Designing a minibinder against an OmpH family outer membrane protein

The target is an OmpH family outer membrane protein from a Saprospiraceae bacterium, and the binder is a minibinder of 73 residues.

Target sequence: MKKTLVILIFGFLTLSSVSAQKFGYVNSQELLASMPDVKNADNQLKSFQDPLIKKGQDMVDALEAEYGKYMEDVNNGLLSNVQRQQKEQDIQSKQVNIQNYQAEVQEKILKKREELYQPILDKVNNTIKKYGEDNGYTMIFDTSVGGILHGTESDNLLAALKTKLGI

Starting design: MNLKELLEILEKLMEQLNKIQKIAFKILSRKGDDDDDDDDVVDIFNKARDAWFKVYKLYLKVMKEYQEEEKNE

Predicted starting complex, target first:
Amino acid sequence: MKKTLVILIFGFLTLSSVSAQKFGYVNSQELLASMPDVKNADNQLKSFQDPLIKKGQDMVDALEAEYGKYMEDVNNGLLSNVQRQQKEQDIQSKQVNIQNYQAEVQEKILKKREELYQPILDKVNNTIKKYGEDNGYTMIFDTSVGGILHGTESDNLLAALKTKLGI
Amino acid sequence: MNLKELLEILEKLMEQLNKIQKIAFKILSRKGDDDDDDDDVVDIFNKARDAWFKVYKLYLKVMKEYQEEEKNE
């Protein structure tokens, strides 16, 4: 009885110590690039940013024309010294305003990019996390960041995750 | 050098070109109407202003390329 019990306990302990870890990998950038959501976000970002960039170009073109007119008036002797100083201050102020506008545009584009793309990144990350949980994965590695020199194709989750995302 | 670093450099360059324009204009204005203004100061003023317009137009092109590069990432 004691010897039989020890054999059963030892067998139970050895079975419980054998644990297969399940690993997978996916290129998250390749997965993202295949999503229709990304193309839609790209189009929305373009529609948002193109008018802002166009306005900046229009502001510079208008100031360049104003500068040309000012130089013509100076060359023709049409401006007093006071008028020249006022025009110079005006042109320099507009140059600064255009630079401030561009800083604001860059900030707006960055914020809009985050608004459009963050939900897509969350969707991908949540899909990978749920897939790993549902299928007993210990870890799933992202190969888009490098560091994986070898992986068996059966551990590549790209196709399975595309299916989960409906693509 | 990536495109974001290039945008930052072009922004700083435009700021320096503005300072050059302001300084050169002050020098030319303080000498009065009939002084012996240095032709080099006039030349620098004009070149700094022309460069500002060109640098800004380059900035717009780089910003458009940067936004397109971000899409591909």

Every structure and binding effect described here is a computed estimate, not a measurement, and would need to be confirmed by experiment.

The first change to the starting design falls in the binder's helix 2. As a result of R49D, affinity toward the target is predicted to be largely lost. In the starting design, R49 lies against target Y67 and I91 and forms a salt bridge with target E88. With D49, the modelling finds no reliable placement for the binder, so there are no new contacts to read. A likely reason is charge: aspartate would repel E88, where arginine attracts it. The starting design remains the working design.

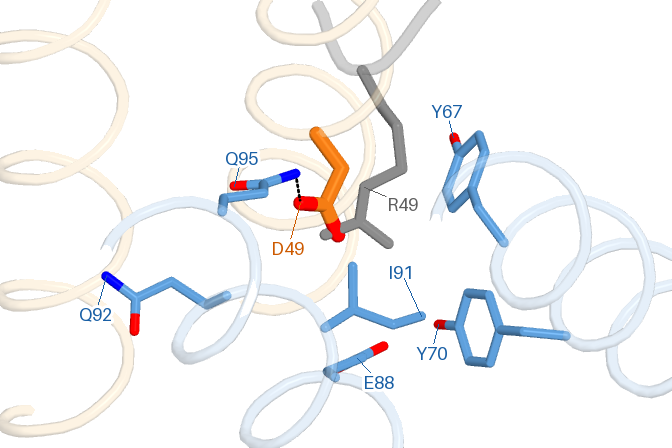
Close-up of R49D, with the old side chain in gray, the new one in orange and target residues including Y67, E88 and I91 in blue. Dashes in these pictures mark polar contacts in a single prediction; only those that persist from model to model count as bonds in the text.

The next variant joins a change near the start of helix 2 to one in the loop at the end of the chain. F45W/E70D is worth a look, because it is predicted to impair binding to the target, by a plain margin. W45 keeps F45's contact with target E88 and adds a hydrogen bond to it, while D70 forms a salt bridge with target R113, which E70 only touches. Elsewhere, binder M14 loses target Q99 and binder Q67 loses its hydrogen bond to R113. The local gains leave the drop unexplained, and the two changes cannot be separated. The working design is unchanged.

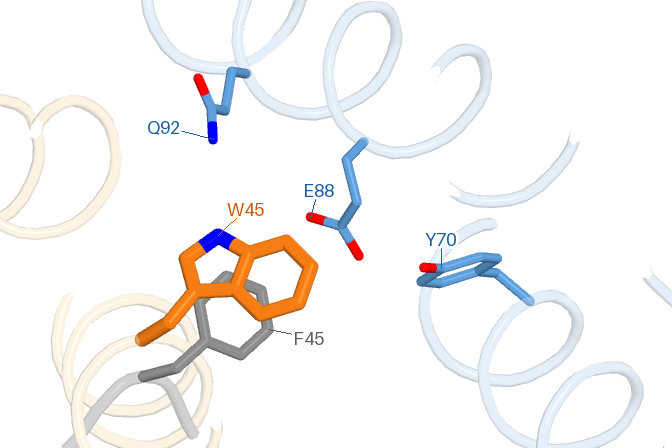
Close-up of F45W, drawn with target residues Y70, E88 and Q92.

Two helix 2 positions change together next. Judged against the working design, the R49K/L60Y variant's modelled hold on the target is looser. K49 keeps the salt bridge with target E88 and the contact with Y67, but loses I91. Y60 still touches target Q57, and adds a hydrogen bond to it and a contact with I53. Lysine preserves arginine's charge but perhaps not all of its contact surface, which may be part of the cost; L60Y may share the blame. Neither change is kept.

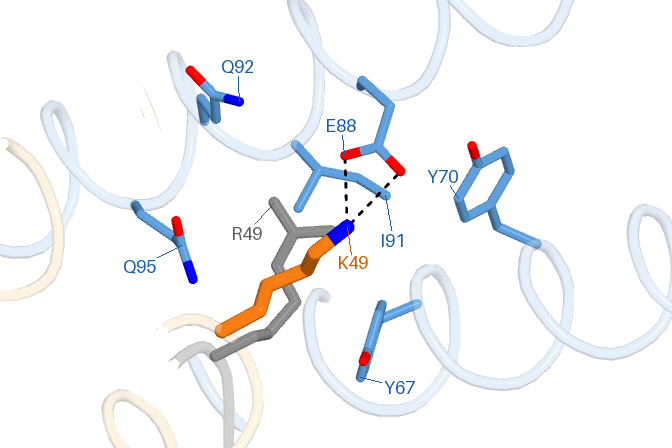
Close-up of R49K, drawn with target residues including Y67, E88 and I91.

The following variant pairs a change late in helix 1 with one in helix 2. As a result of S29A/F45M, affinity toward the target is predicted to be neither gained nor lost. Residue 29 sits at the margin near target Q85 before and after, and M45 rests on target E88 as F45 does. Methionine, like phenylalanine, is large and nonpolar, which may be why the swap is tolerated. The working design stays as it is.

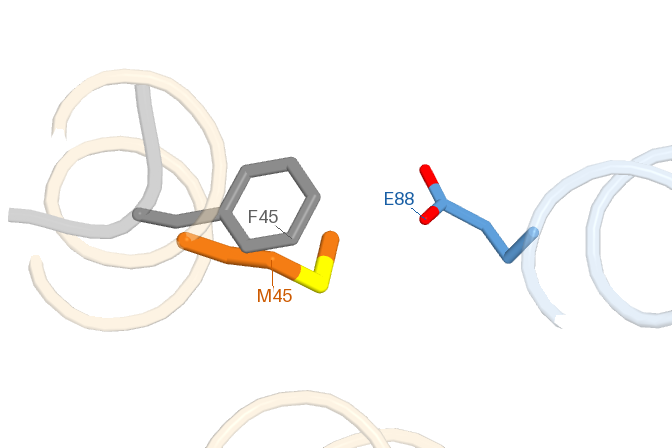
Close-up of F45M, drawn with target residue E88.

Position 49 now changes along with its neighbor. R49F/D50R is worth a look, because it is predicted to impair binding to the target severely. R49 has its salt bridge with target E88, and D50 has only a slight contact with target Y67. The variant yields no trustworthy bound structure. Phenylalanine has no charge to pair with E88, a probable part of the loss, though D50R could contribute. The working design still holds its place.

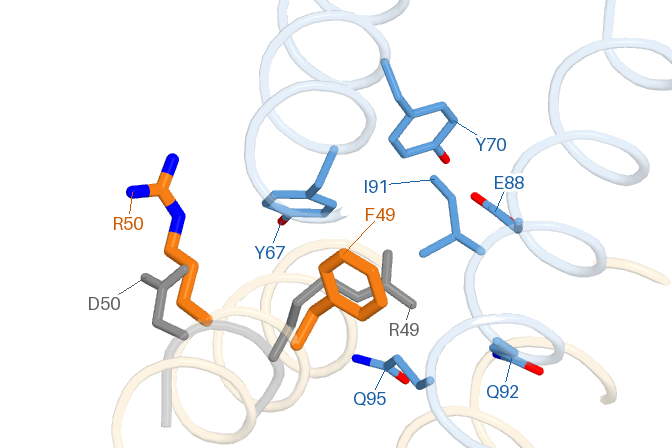
Close-up of R49F/D50R, drawn with target residues including Y67, E88 and Q95.

Attention moves to the middle of helix 1. Judged against the working design, the E15K/N18L variant's predicted hold on the target is firmer. N18 makes a hydrogen bond to target Q99; L18 instead lies against target Q95 and V96. Residue 15 remains at the edge, near Q99, whether glutamate or lysine. Binder Q67 gains a hydrogen bond to target Q49, while M14 loses Q99 and W52 loses V60. Leucine's nonpolar side chain plausibly suits V96, but the credit cannot be divided between the two changes. Both are carried forward, so the working design now has K15 and L18.

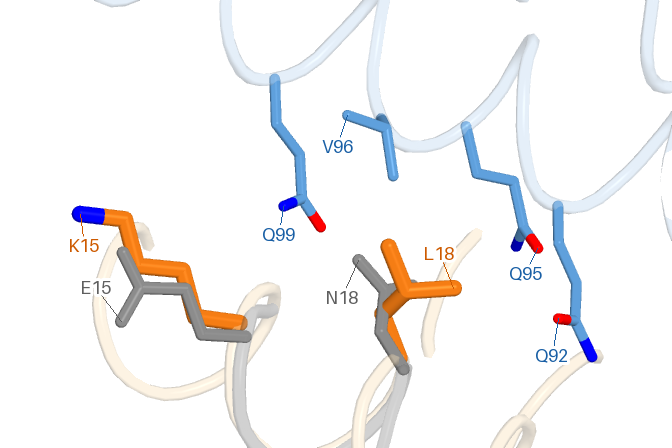
Close-up of E15K/N18L, drawn with target residues Q92, Q95, V96 and Q99.

The next pair puts one change in each helix. As a result of L7I/F53Y, affinity toward the target is predicted to be largely lost. L7 has a marginal contact with target Q106, whereas F53 lies among target V60, L63, E64 and Y67. No dependable pose emerges for the variant. Tyrosine's added hydroxyl may be unwelcome beside V60 and L63, but L7I has not been ruled out. The working design keeps L7 and F53.

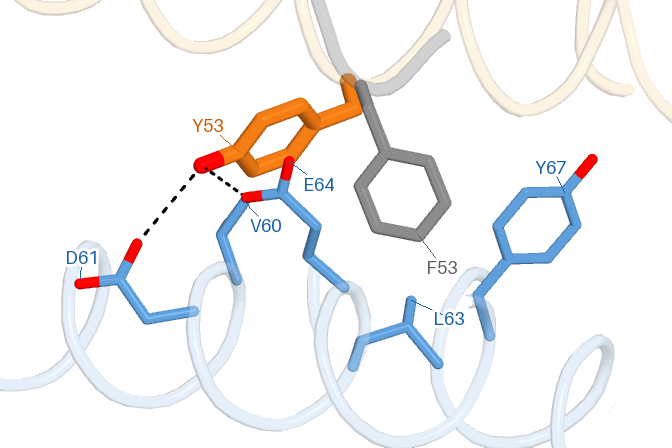
Close-up of F53Y, drawn with target residues including V60, L63, E64 and Y67.

Positions 49 and 60 change together again, with different residues. R49T/L60M is worth a look, because it is predicted to impair binding to the target by a large margin. In the current working design, R49 also has a hydrogen bond to target Q95, besides its salt bridge with E88; L60 rests on target Q57. The modelling cannot place this variant with confidence. Threonine is short and uncharged, so it cannot replace the salt bridge, though the part played by L60M is unknown. The variant is set aside.

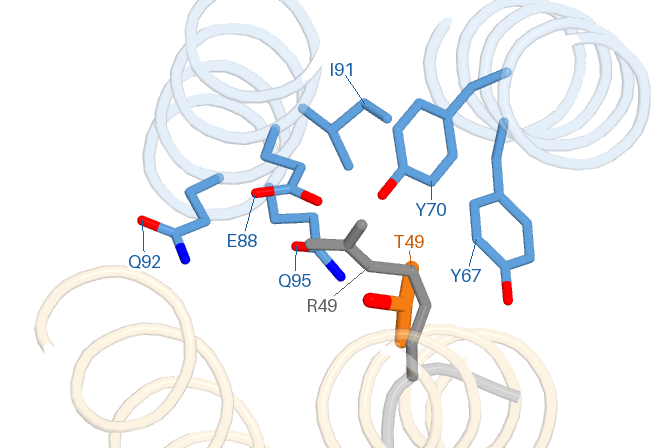
Close-up of R49T, drawn with target residues including Y67, E88 and Q95.

Farther along helix 2, two more residues change. Judged against the working design, the Y56F/L60E variant's modelled hold on the target is far looser. Y56 touches target V60, I98 and Q102, and L60 touches Q57. The variant has no reliable pose. Glutamate puts a charge where a nonpolar side chain was, and phenylalanine removes a hydroxyl; either could matter, and nothing here tells them apart. Y56 and L60 stay.

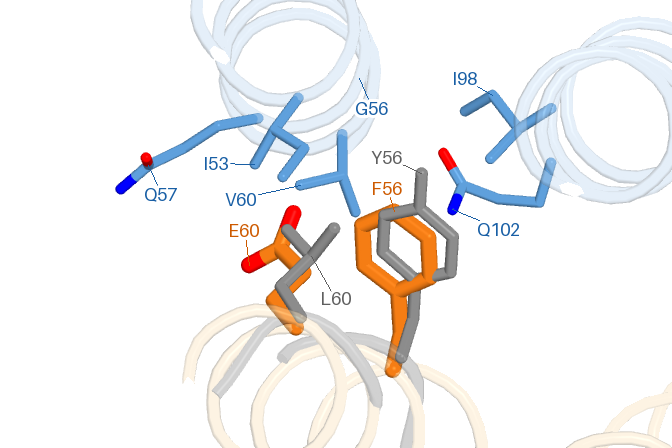
Close-up of Y56F/L60E, with the variant laid onto the earlier design's pose and target residues including Q57, V60, I98 and Q102.

Position 53 returns, joined by a change in the end loop. As a result of F53S/E70L, affinity toward the target is predicted to be largely lost. F53 fills its place among target V60, L63, E64 and Y67, and E70 forms a salt bridge with target R113. No confident structure is available for the variant. Serine is small and polar, a poor stand-in for an aromatic ring, while leucine gives up the charge that pairs with R113. The two effects remain entangled, and the working design does not change.

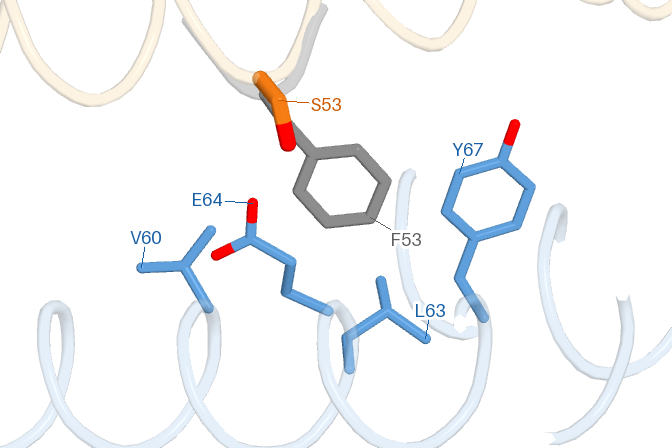
Close-up of F53S, with the variant laid onto the earlier design's pose and target residues V60, L63, E64 and Y67.

A single change now revisits position 15 in helix 1. K15T is worth a look, because it is not predicted to move binding to the target. K15 only grazes target Q99, while T15 forms a hydrogen bond to it. Meanwhile, binder Q67 loses its hydrogen bond to target Q49. One polar contact gained and another lost may roughly cancel. K15 stays in the working design.

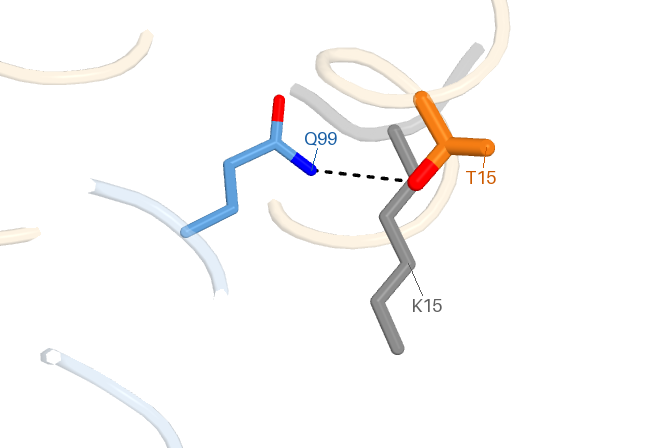
Close-up of K15T, drawn with target residue Q99.

Next, a change seen earlier in company is made alone. Judged against the working design, the R49F variant's predicted hold on the target is far looser. R49 brings contacts with target Y67 and I91, the salt bridge with E88 and the hydrogen bond to Q95. With F49, the binder again cannot be placed reliably. R49F is therefore damaging without D50R, and the probable reason is that an aromatic ring cannot replace arginine's charge. R49 is retained.

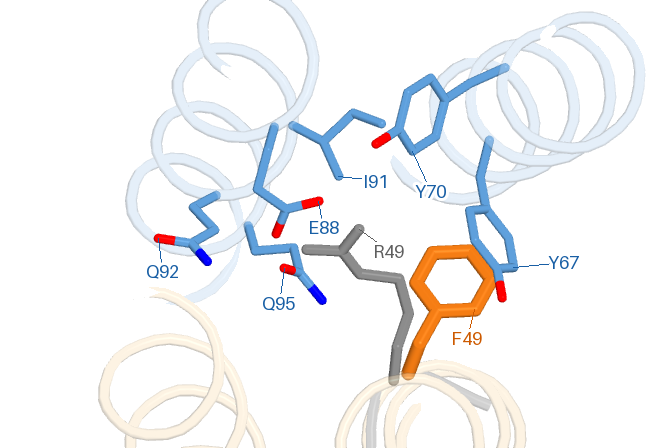
Close-up of R49F, with the variant laid onto the earlier design's pose and target residues including Y67, E88 and Q95.

The next change is in the second half of helix 1. As a result of F25K, affinity toward the target is predicted to be neither gained nor lost. F25 rests on target Q85 and E88; K25 gives up both and makes a hydrogen bond to target Q89. In the end loop, binder E68 gains a salt bridge with target K46, and K71 loses target D42. The target is polar around position 25, which may be why lysine does as well as phenylalanine. F25 remains.

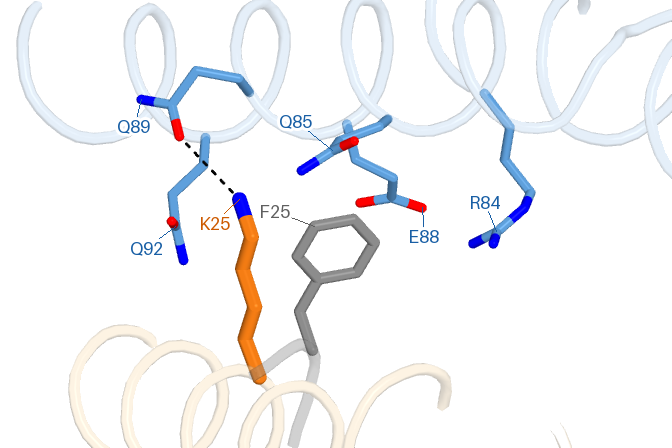
Close-up of F25K, drawn with target residues including Q85, E88 and Q89.

Near the end of helix 2, one nonpolar residue replaces another. M63I is worth a look, because it is not predicted to move binding to the target. M63 touches target I53 and Q106; I63 keeps I53 and loses Q106. Keeping a nonpolar partner for I53 may be enough here. The working design continues with M63.

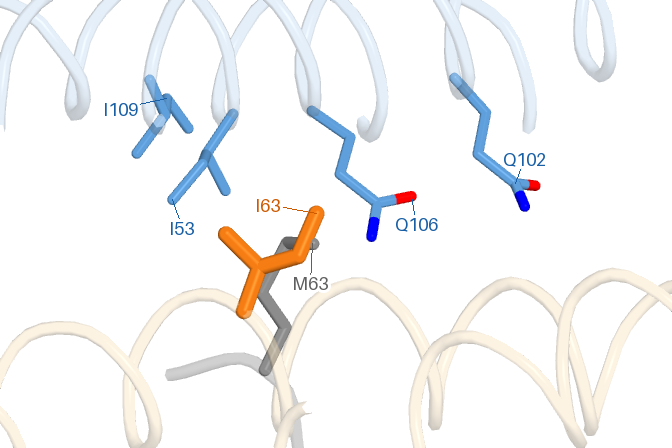
Close-up of M63I, drawn with target residues including I53, Q102 and Q106.

Position 53 now changes alone, to a larger aromatic residue. Judged against the working design, the F53W variant's modelled hold on the target is far looser. F53's neighbors are again target V60, L63, E64 and Y67, and W53 leaves the binder without a dependable pose. Tryptophan is aromatic too, so aromaticity alone is not sufficient; its extra bulk may not fit. F53 is kept.

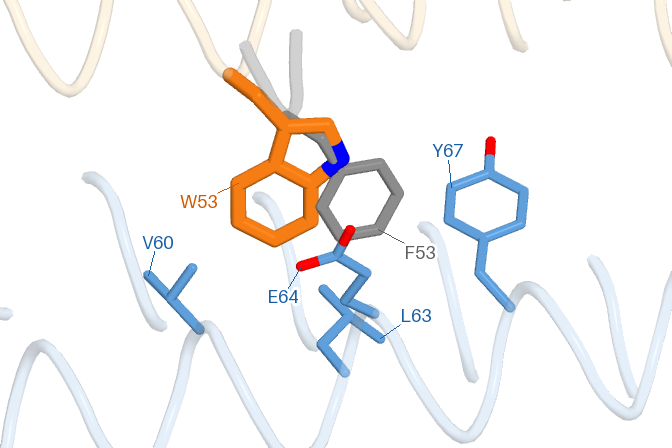
Close-up of F53W, drawn with target residues V60, L63, E64 and Y67.

The same position then takes a much smaller residue. As a result of F53A, affinity toward the target is predicted to be largely lost. Alanine has too little side chain to cover target V60, L63, E64 and Y67 as F53 does, which is the likely problem. Here too, the modelling gives no reliable placement, and the working design stands.

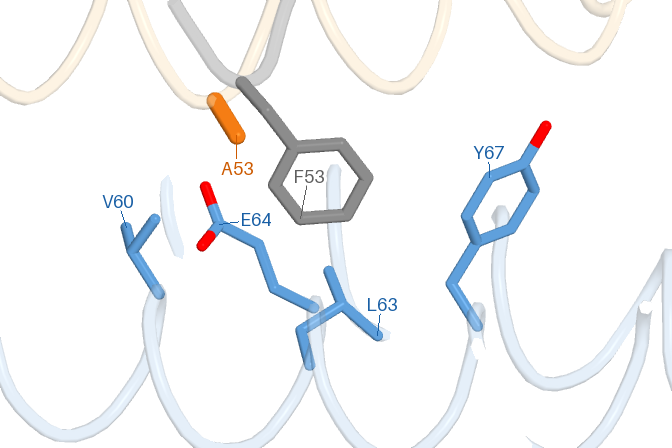
Close-up of F53A, drawn with target residues V60, L63, E64 and Y67.

The next variant changes one residue in each helix. K15I/W52N is worth a look, because it is predicted to impair binding to the target severely. W52 covers target Q95, I98 and Q99 and has a hydrogen bond to Q99. In the variant, N52 has a hydrogen bond to target Q102, and I15 touches L110, but the whole binder sits differently. Losing tryptophan's broad nonpolar surface is a plausible cause, although K15I came with it. The working design keeps K15 and W52.

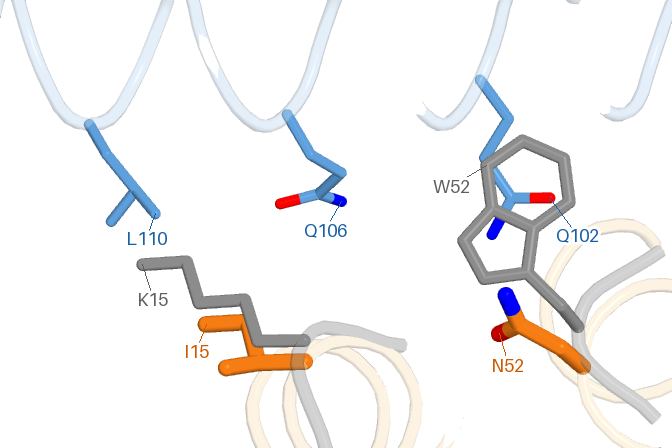
Close-up of K15I/W52N, with the old binder laid onto the new pose and target residues Q102, Q106 and L110.

The last change is in helix 2. Judged against the working design, the Y59T variant's predicted hold on the target is firmer. Y59 touches target Q102 and has a hydrogen bond to Q106; T59 keeps only the Q102 contact. At the start of helix 1, binder L3 gains target L110 and R113, and K4 gains L110. In the end loop, Q67 loses Q49 and K71 loses D42. The smaller threonine may make room for the new helix 1 contacts, though the contacts do not prove it. Y59T is carried forward.

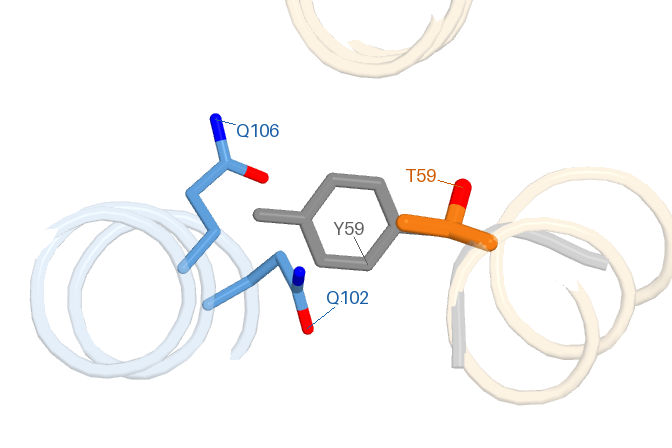
Close-up of Y59T, with the old binder laid onto the new pose and target residues Q102 and Q106.

This makes the best design the starting sequence with E15K, N18L and Y59T, and its predicted binding is far better than the start's.

Final design: MNLKELLEILEKLMKQLLKIQKIAFKILSRKGDDDDDDDDVVDIFNKARDAWFKVYKLTLKVMKEYQEEEKNE

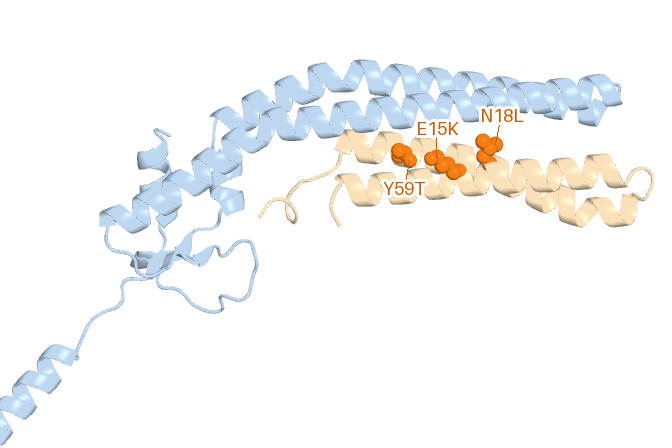
The whole final complex, with the target in pale blue, the binder in pale orange and the side chains that differ from the start as orange spheres.

What this target wants from a binder, as far as the predictions show, is a helix 2 with two demanding positions. Position 53 favors phenylalanine, set among target V60, L63, E64 and Y67: alanine and tryptophan each fail alone, and tyrosine and serine fail in pairs. Position 49 favors arginine, whose positive charge meets target E88. Phenylalanine fails there alone, aspartate reverses the charge and fails too, and threonine fails in a pair. Lysine, also paired, costs less but still falls short.

W52, Y56 and L60 probably matter as well, the first two for their broad contacts around target I98, but their changes were all made in pairs. It seems prudent to keep them, and to avoid a small polar residue at 52 or a negative charge at 60.

Other positions are more forgiving. Position 25 accepts phenylalanine or lysine, 63 accepts methionine or isoleucine, and 15 accepts lysine or threonine. Position 45 appears to accept methionine. The predictions favor threonine over tyrosine at 59, and leucine at 18 alongside lysine at 15, with the credit for that pair still shared. A new hydrogen bond or salt bridge is not enough by itself to recommend a change: F45W/E70D gains both and is still predicted to bind less well.